Side-chain changes in a minibinder modelled against an actinomycete carrier domain

An exposed phenylalanine lies at the centre of the site considered here, with a serine to one side and a pair of asparagines to the other. It belongs to the target, a carrier domain-containing protein from Actinomycetes, which is paired with a helical minibinder of 82 residues. Nothing was assayed; all structures and effects on binding are a model's predictions.

The target sequence is: MMAIERLCELPPAERRAGLEDLVVAEFKTTLMMADDEDLPFDMSYFELGFTSLGITEVKERLETQLGRSVSTNVLFNSPTMERLIAYLADEVLADIFGSMPVDERDTSP

The starting design is: PREAKRILAEAARKLANGDDIPPEEVRERKEMAIELYRLEPDNFSAYAVFMYLDLVDLGGPELDEEQREFLREVAERLEAQA

The binder's third helix supplies most of the starting interface, running from Phe44, beside target Pro79 and Arg83, past the central target Phe76, to Leu58, beside target Thr51 and Leu53. Its second helix reaches target Phe46 and Pro79, and its fourth meets target Asn73 and Asn77. Each trial alters the working design, meaning the best so far, and is judged against it. All changes are in the binder.

With Tyr47Phe, the first trial, affinity for the target will probably increase. The tyrosine, on the third helix, lies against target Phe76 and Pro79, whereas the phenylalanine rests on target Tyr45 and Pro79. This largely nonpolar patch seems to prefer a ring without a hydroxyl, which is costly to remove from water. Phe47 enters the working design.

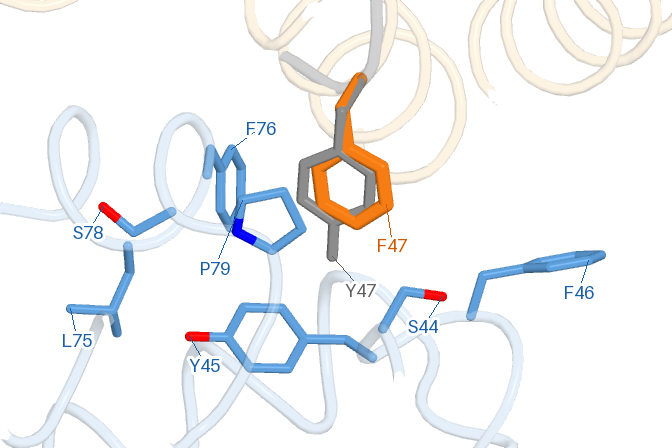
Tyr47Phe, with the old side chain in gray, the new one in orange, and target residues including Tyr45, Phe76 and Pro79 in blue. The close-ups each come from a single predicted structure, whose polar contacts are dashed; a bond that most other predictions lack is treated as absent in the text.

Gln67Lys, set against the working design, is predicted to be about equivalent. The glutamine, on the fourth helix, only grazes target Thr72 and Asn73, while the lysine settles against Thr72. This closer contact brings no evident benefit, and Gln67 stays.

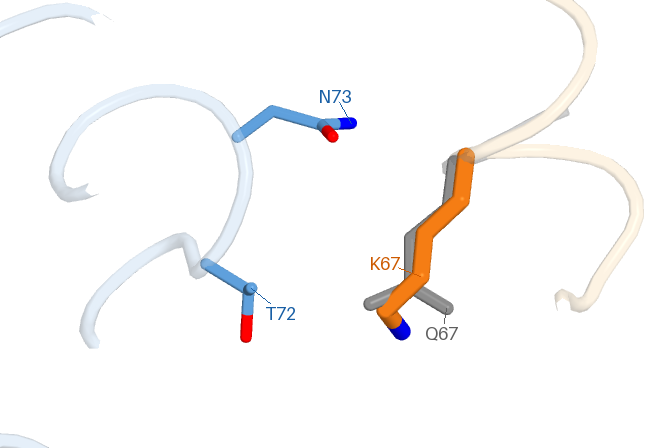
Gln67Lys beside target Thr72 and Asn73.

The model says that Glu66Asn with Phe70Trp weakens the interface. Binder position 66 keeps its backbone hydrogen bond to target Asn73, and the tryptophan covers target Asn73 and Asn77 as the phenylalanine does. The contacts do not explain the loss, and neither change is kept.

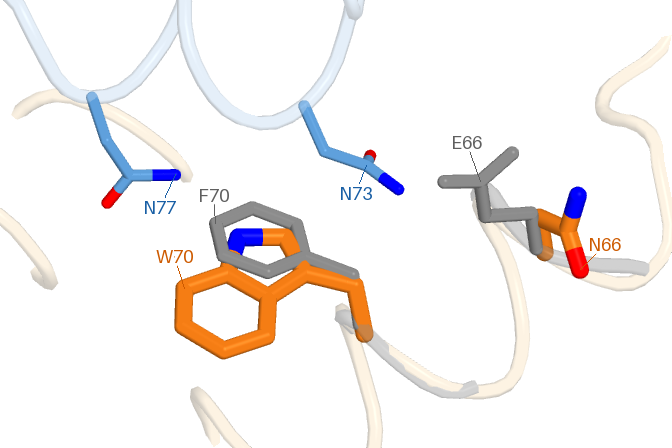
Phe70Trp and Glu66Asn with target Asn73 and Asn77.

If Met51Tyr and Leu58Ser are made together, predicted affinity falls sharply. The tyrosine retains the methionine's contacts with target Ser52, Ile55 and Phe76 and adds a backbone hydrogen bond to Ser52. The serine touches target Leu53 but no longer Thr51, and binder Leu55 also parts from that leucine. Crowding at position 51 or thinner nonpolar cover at 58 could be responsible, and both changes are dropped.

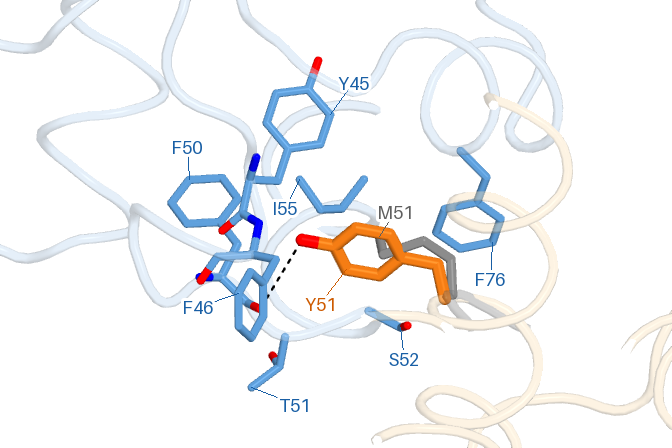
Met51Tyr among target residues including Ser52, Ile55 and Phe76.

Compared with the working design, Tyr37Ala with Phe47Tyr is predicted to bind far more weakly. On the second helix, the alanine gives up target Pro79 and touches target Phe46 instead. The restored Tyr47 spreads onto target Phe46, Phe76 and Asn77, so a wider footprint is no guarantee of a better fit. The lost ring and the returning hydroxyl may both contribute.

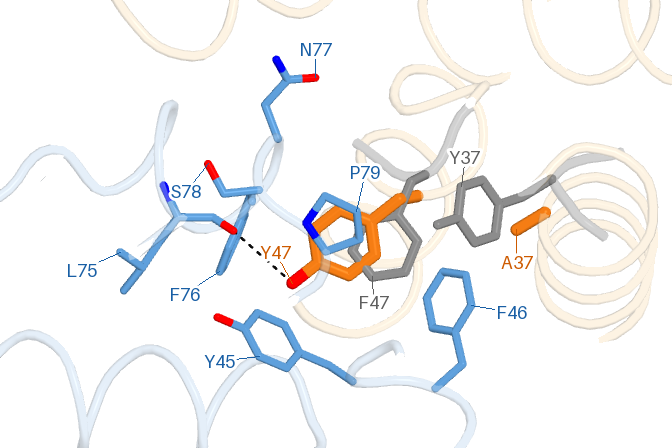
Phe47Tyr and Tyr37Ala near target Tyr45, Phe46, Phe76 and Pro79.

According to the model, Ile34Lys with Phe47Tyr greatly weakens the interface. The lysine still meets target Phe46, and Tyr47 again reaches widely across the site. A charged side chain plausibly suits that aromatic ring less well than isoleucine, although its cost cannot be separated from the tyrosine's. Ile34 and Phe47 remain.

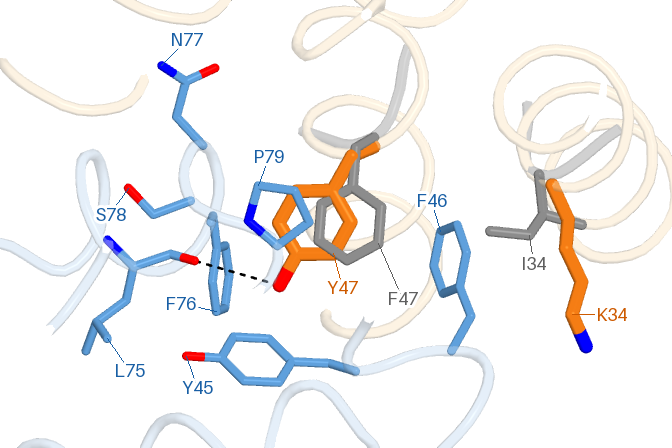
Phe47Tyr and Ile34Lys near target Tyr45, Phe46, Phe76 and Pro79.

With Gly18Ser and Leu55Asn, affinity will probably stay about where it is. Binder position 18 lies in a loop with no lasting target contact. At position 55, the asparagine preserves the backbone hydrogen bond to target Ser52 but loses the leucine's packing against Ser52 and Leu53, while binder Arg38 gains contact with target Phe46. The leucine's packing appears dispensable in this setting, but the working design is unchanged.

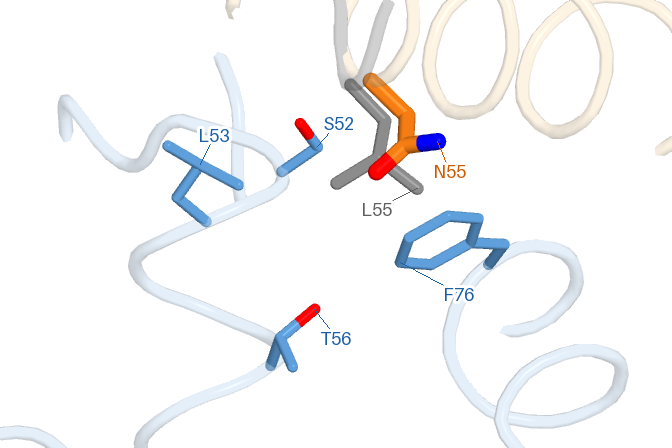
Leu55Asn with target Ser52, Leu53, Thr56 and Phe76.

Against the working design, Phe44Tyr with Glu62Pro gives stronger predicted binding. The ring at position 44 still lies against target Asn77, Pro79 and Arg83, and the tyrosine adds a hydrogen bond to Arg83. The proline sits in a loop without a stable target contact. The new bond is an attractive explanation, though a stiffer loop could also help, and both changes are carried forward.

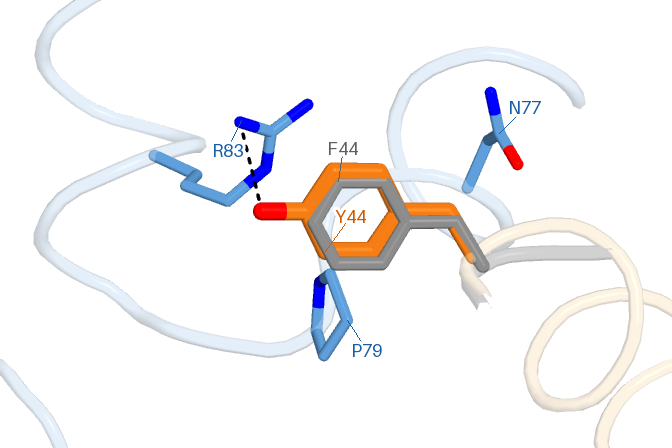
Phe44Tyr with target Asn77, Pro79 and Arg83.

In the model, Phe47Ile severely weakens the interface. The isoleucine keeps target Pro79 but exchanges target Tyr45 for Phe46. Its neighbours are affected too: binder Tyr37 loses target Pro79, and binder Met51 loses target Ile55. Nonpolar character alone is apparently insufficient, since a short, branched side chain is unlikely to fill the space as a flat ring does.

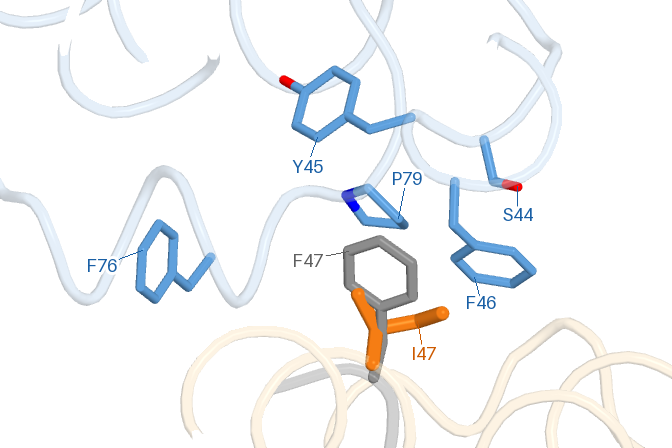
Phe47Ile near target Tyr45, Phe46, Phe76 and Pro79.

In the case of Leu58Tyr, affinity is expected to drop steeply. Both residues touch target Thr51 and Leu53, and the only contact lost is a distant one, between binder Tyr44 and target Asn77. The ring may be too bulky or too polar for this edge of the site, but the local contacts do not show why it fares so poorly.

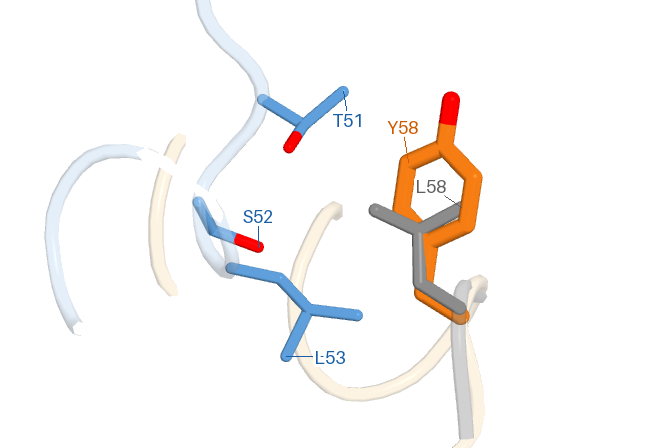
Leu58Tyr with target Thr51, Ser52 and Leu53.

Relative to the working design, Leu55Glu with Phe70Tyr is computed to bind much more weakly. Tyr70 adds a hydrogen bond to target Asn77, while binder Tyr44 loses its contact there. The glutamate keeps the backbone bond to target Ser52 and sheds the leucine's packing. Because asparagine sheds the same packing without apparent harm, the negative charge at 55 or the hydroxyl at 70 is a likelier cause.

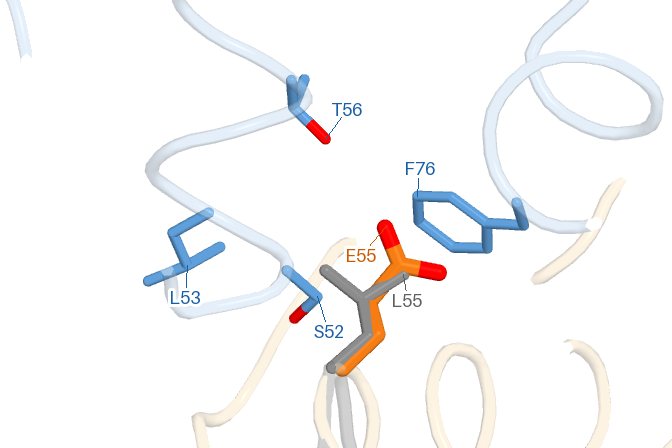
Leu55Glu with target Ser52, Leu53, Thr56 and Phe76.

The model indicates that Phe47Tyr with Phe70Leu weakens the interface by a wide margin. Tyr47 forms a hydrogen bond to the backbone of target Leu75, and binder Tyr52 gains one to target Asn77. However, binder positions 70 and 44 no longer rest on Asn77, and binder Leu55 loses its packing against target Ser52 and Leu53. The new polar bonds seemingly fail to repay the disturbed packing.

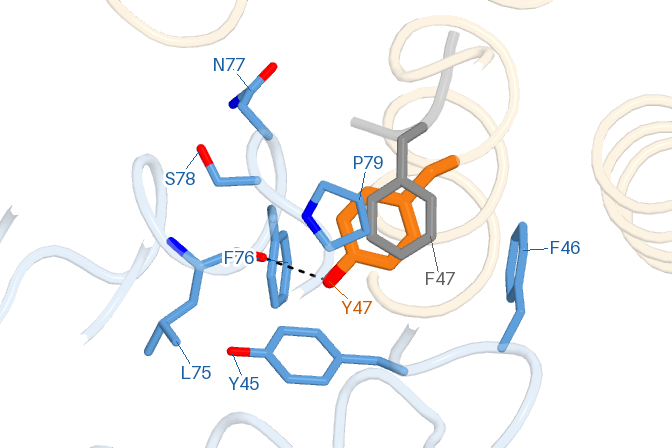
Phe47Tyr near target Tyr45, Leu75, Phe76, Asn77 and Pro79.

Should Tyr44Phe and Phe47Tyr be combined, affinity will probably decrease. Both positions revert to their starting residues. Phe44 lacks the hydrogen bond to target Arg83 and the contact with target Asn77, and Tyr47 trades target Tyr45 for Phe76. This agrees with the earlier gains and suggests that binder Pro62, still present, cannot sustain them alone.

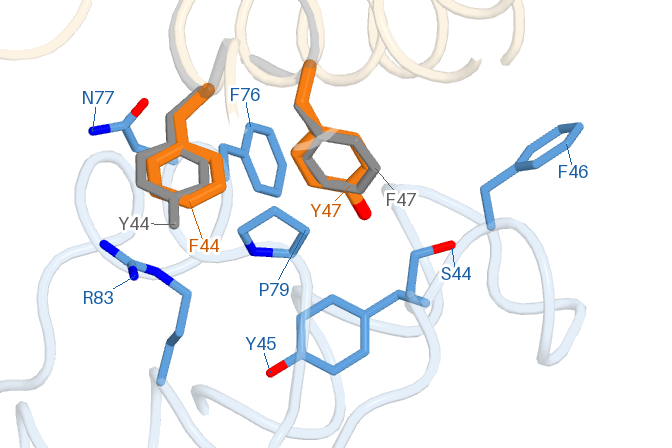
Phe47Tyr and Tyr44Phe near target Tyr45, Phe76, Pro79 and Arg83.

Phe50Val with Leu58Ile, weighed against the working design, gives far weaker predicted binding. The valine still reaches target Phe46, although with less surface to offer than a ring. The isoleucine keeps target Leu53 but loses Thr51, as serine does at this position. Either change could loosen the fit, and new backbone hydrogen bonds from binder Tyr44 and Met51 do not compensate.

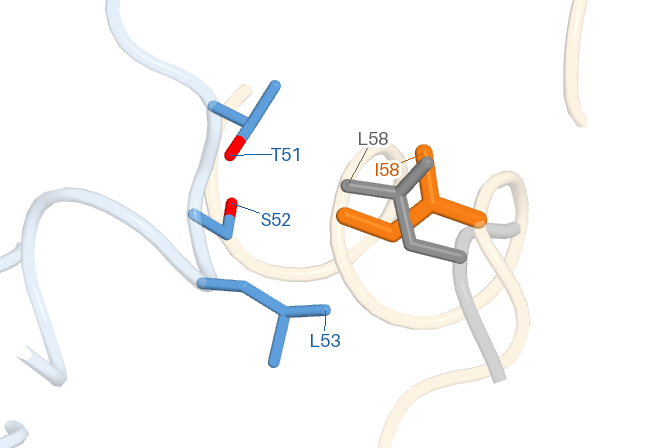
Leu58Ile with target Thr51, Ser52 and Leu53.

The model finds that Tyr52Glu greatly weakens the interface. The binder's tyrosine both leans on target Phe76 and hydrogen bonds to target Asn73. The glutamate keeps only the Phe76 contact, and binder Tyr44 again loses target Asn77. As this change comes alone, it points to Tyr52 itself, probably through the broken bond and the placing of a charge beside an aromatic ring.

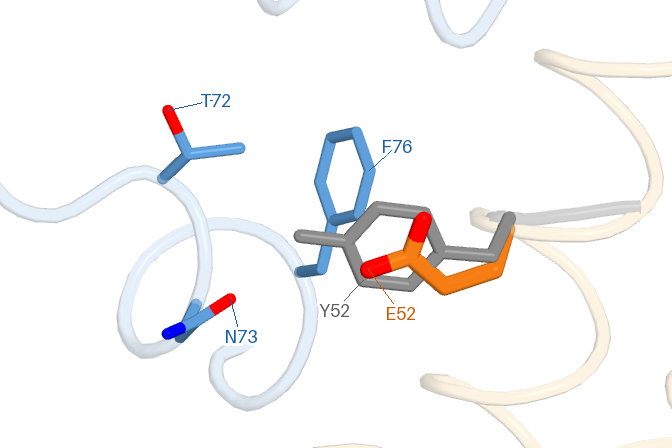
Tyr52Glu with target Thr72, Asn73 and Phe76.

Given Phe47Tyr and Asp54Glu, affinity is expected to decline. The longer acid preserves the aspartate's hydrogen bonds to the side chain and backbone of target Ser52 and also touches target Thr51. Nearby, however, binder Leu55 loses its backbone bond to Ser52, and binder Leu58 loses target Leu53. The added length may displace the helix, but Tyr47, again leaving target Tyr45 for Phe76, could account for the result by itself.

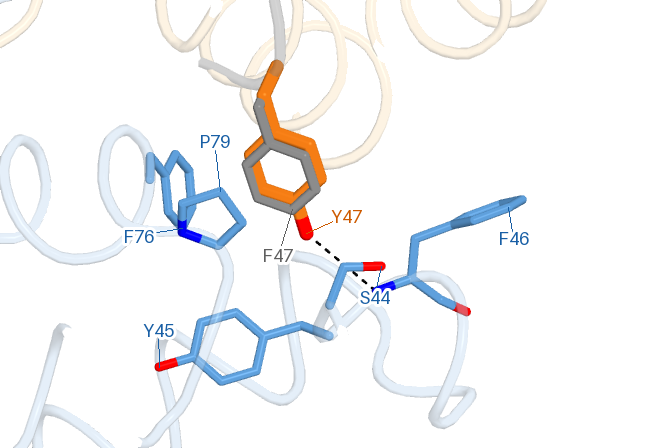
Phe47Tyr near target Tyr45, Phe46, Phe76 and Pro79.

Next to the working design, Tyr44Leu is predicted to bind more weakly. The leucine remains against target Pro79 and Arg83, but it neither bonds to the arginine nor reaches target Asn77. This isolated change supports the inference that the tyrosine's reach and hydroxyl are useful, and Tyr44 stays.

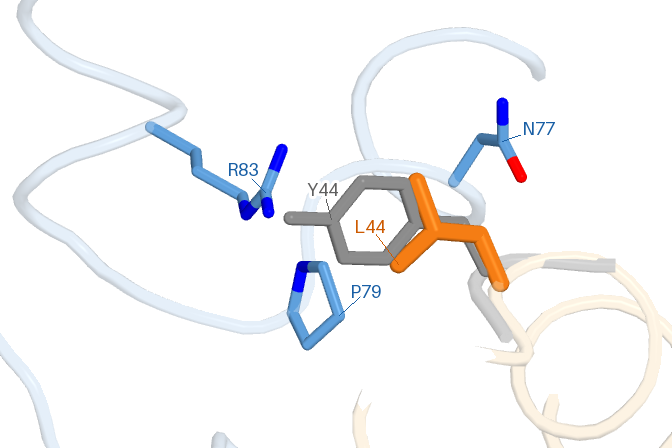
Tyr44Leu with target Asn77, Pro79 and Arg83.

The model says that Ser45Asp with Ala48Ser strengthens the interface. Of the original third-helix residues, Ser45 merely brushes target Asn77, and Ala48 hardly reaches target Phe76 and Asn77. Both replacements hydrogen bond to Asn77, Ser48 also bonds to the backbone of Phe76, and binder Tyr44 gains a backbone bond to Asn77. Short polar side chains seem to satisfy these groups without disturbing the packing. Neither can be credited alone, and both are kept.

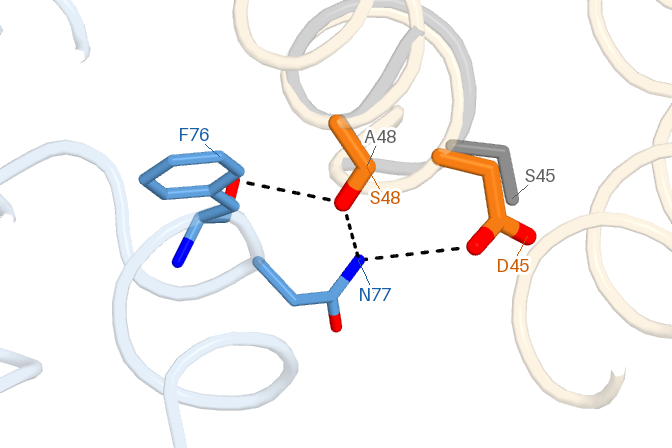
Ala48Ser and Ser45Asp with target Phe76 and Asn77.

The best design overall carries Phe44Tyr, Ser45Asp, Tyr47Phe, Ala48Ser and Glu62Pro. It is predicted to bind far better than the starting design, and its interface is modelled with confidence. Its sequence is: PREAKRILAEAARKLANGDDIPPEEVRERKEMAIELYRLEPDNYDAFSVFMYLDLVDLGGPPLDEEQREFLREVAERLEAQA

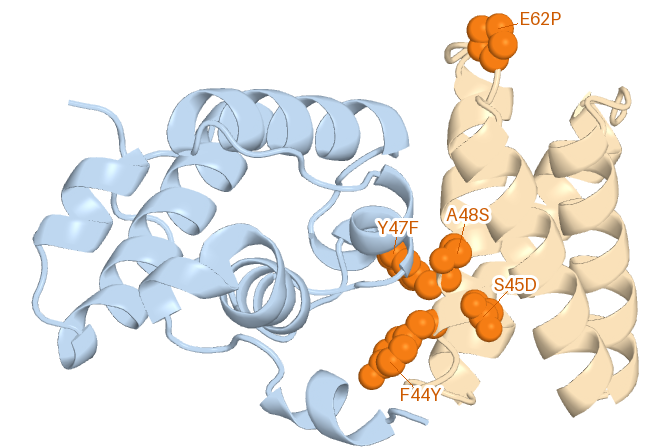
The final complex, with the target in pale blue, the binder in pale orange, and side chains that differ from the start as orange spheres.

The predictions favor a binder whose third helix combines fitted nonpolar packing with well-placed hydrogen bonds. Position 47 does best with phenylalanine against target Tyr45 and Pro79, and position 58 with leucine against target Thr51 and Leu53. Tyrosine suits positions 44 and 52, where it finds partners in target Arg83 and Asn73, and aspartate at 45 with serine at 48 suits target Asn77. On the weaker evidence of paired changes, the predictions also favor keeping binder Ile34 and Phe50 on target Phe46, Tyr37 on target Pro79, Met51 and Asp54 around target Ser52, and Phe70 across the target's asparagines.

The clearest things to avoid are tyrosine or isoleucine at binder position 47, leucine at 44, glutamate at 52 and tyrosine at 58. More generally, the predictions favor new hydrogen bonds to this target only where the existing packing survives.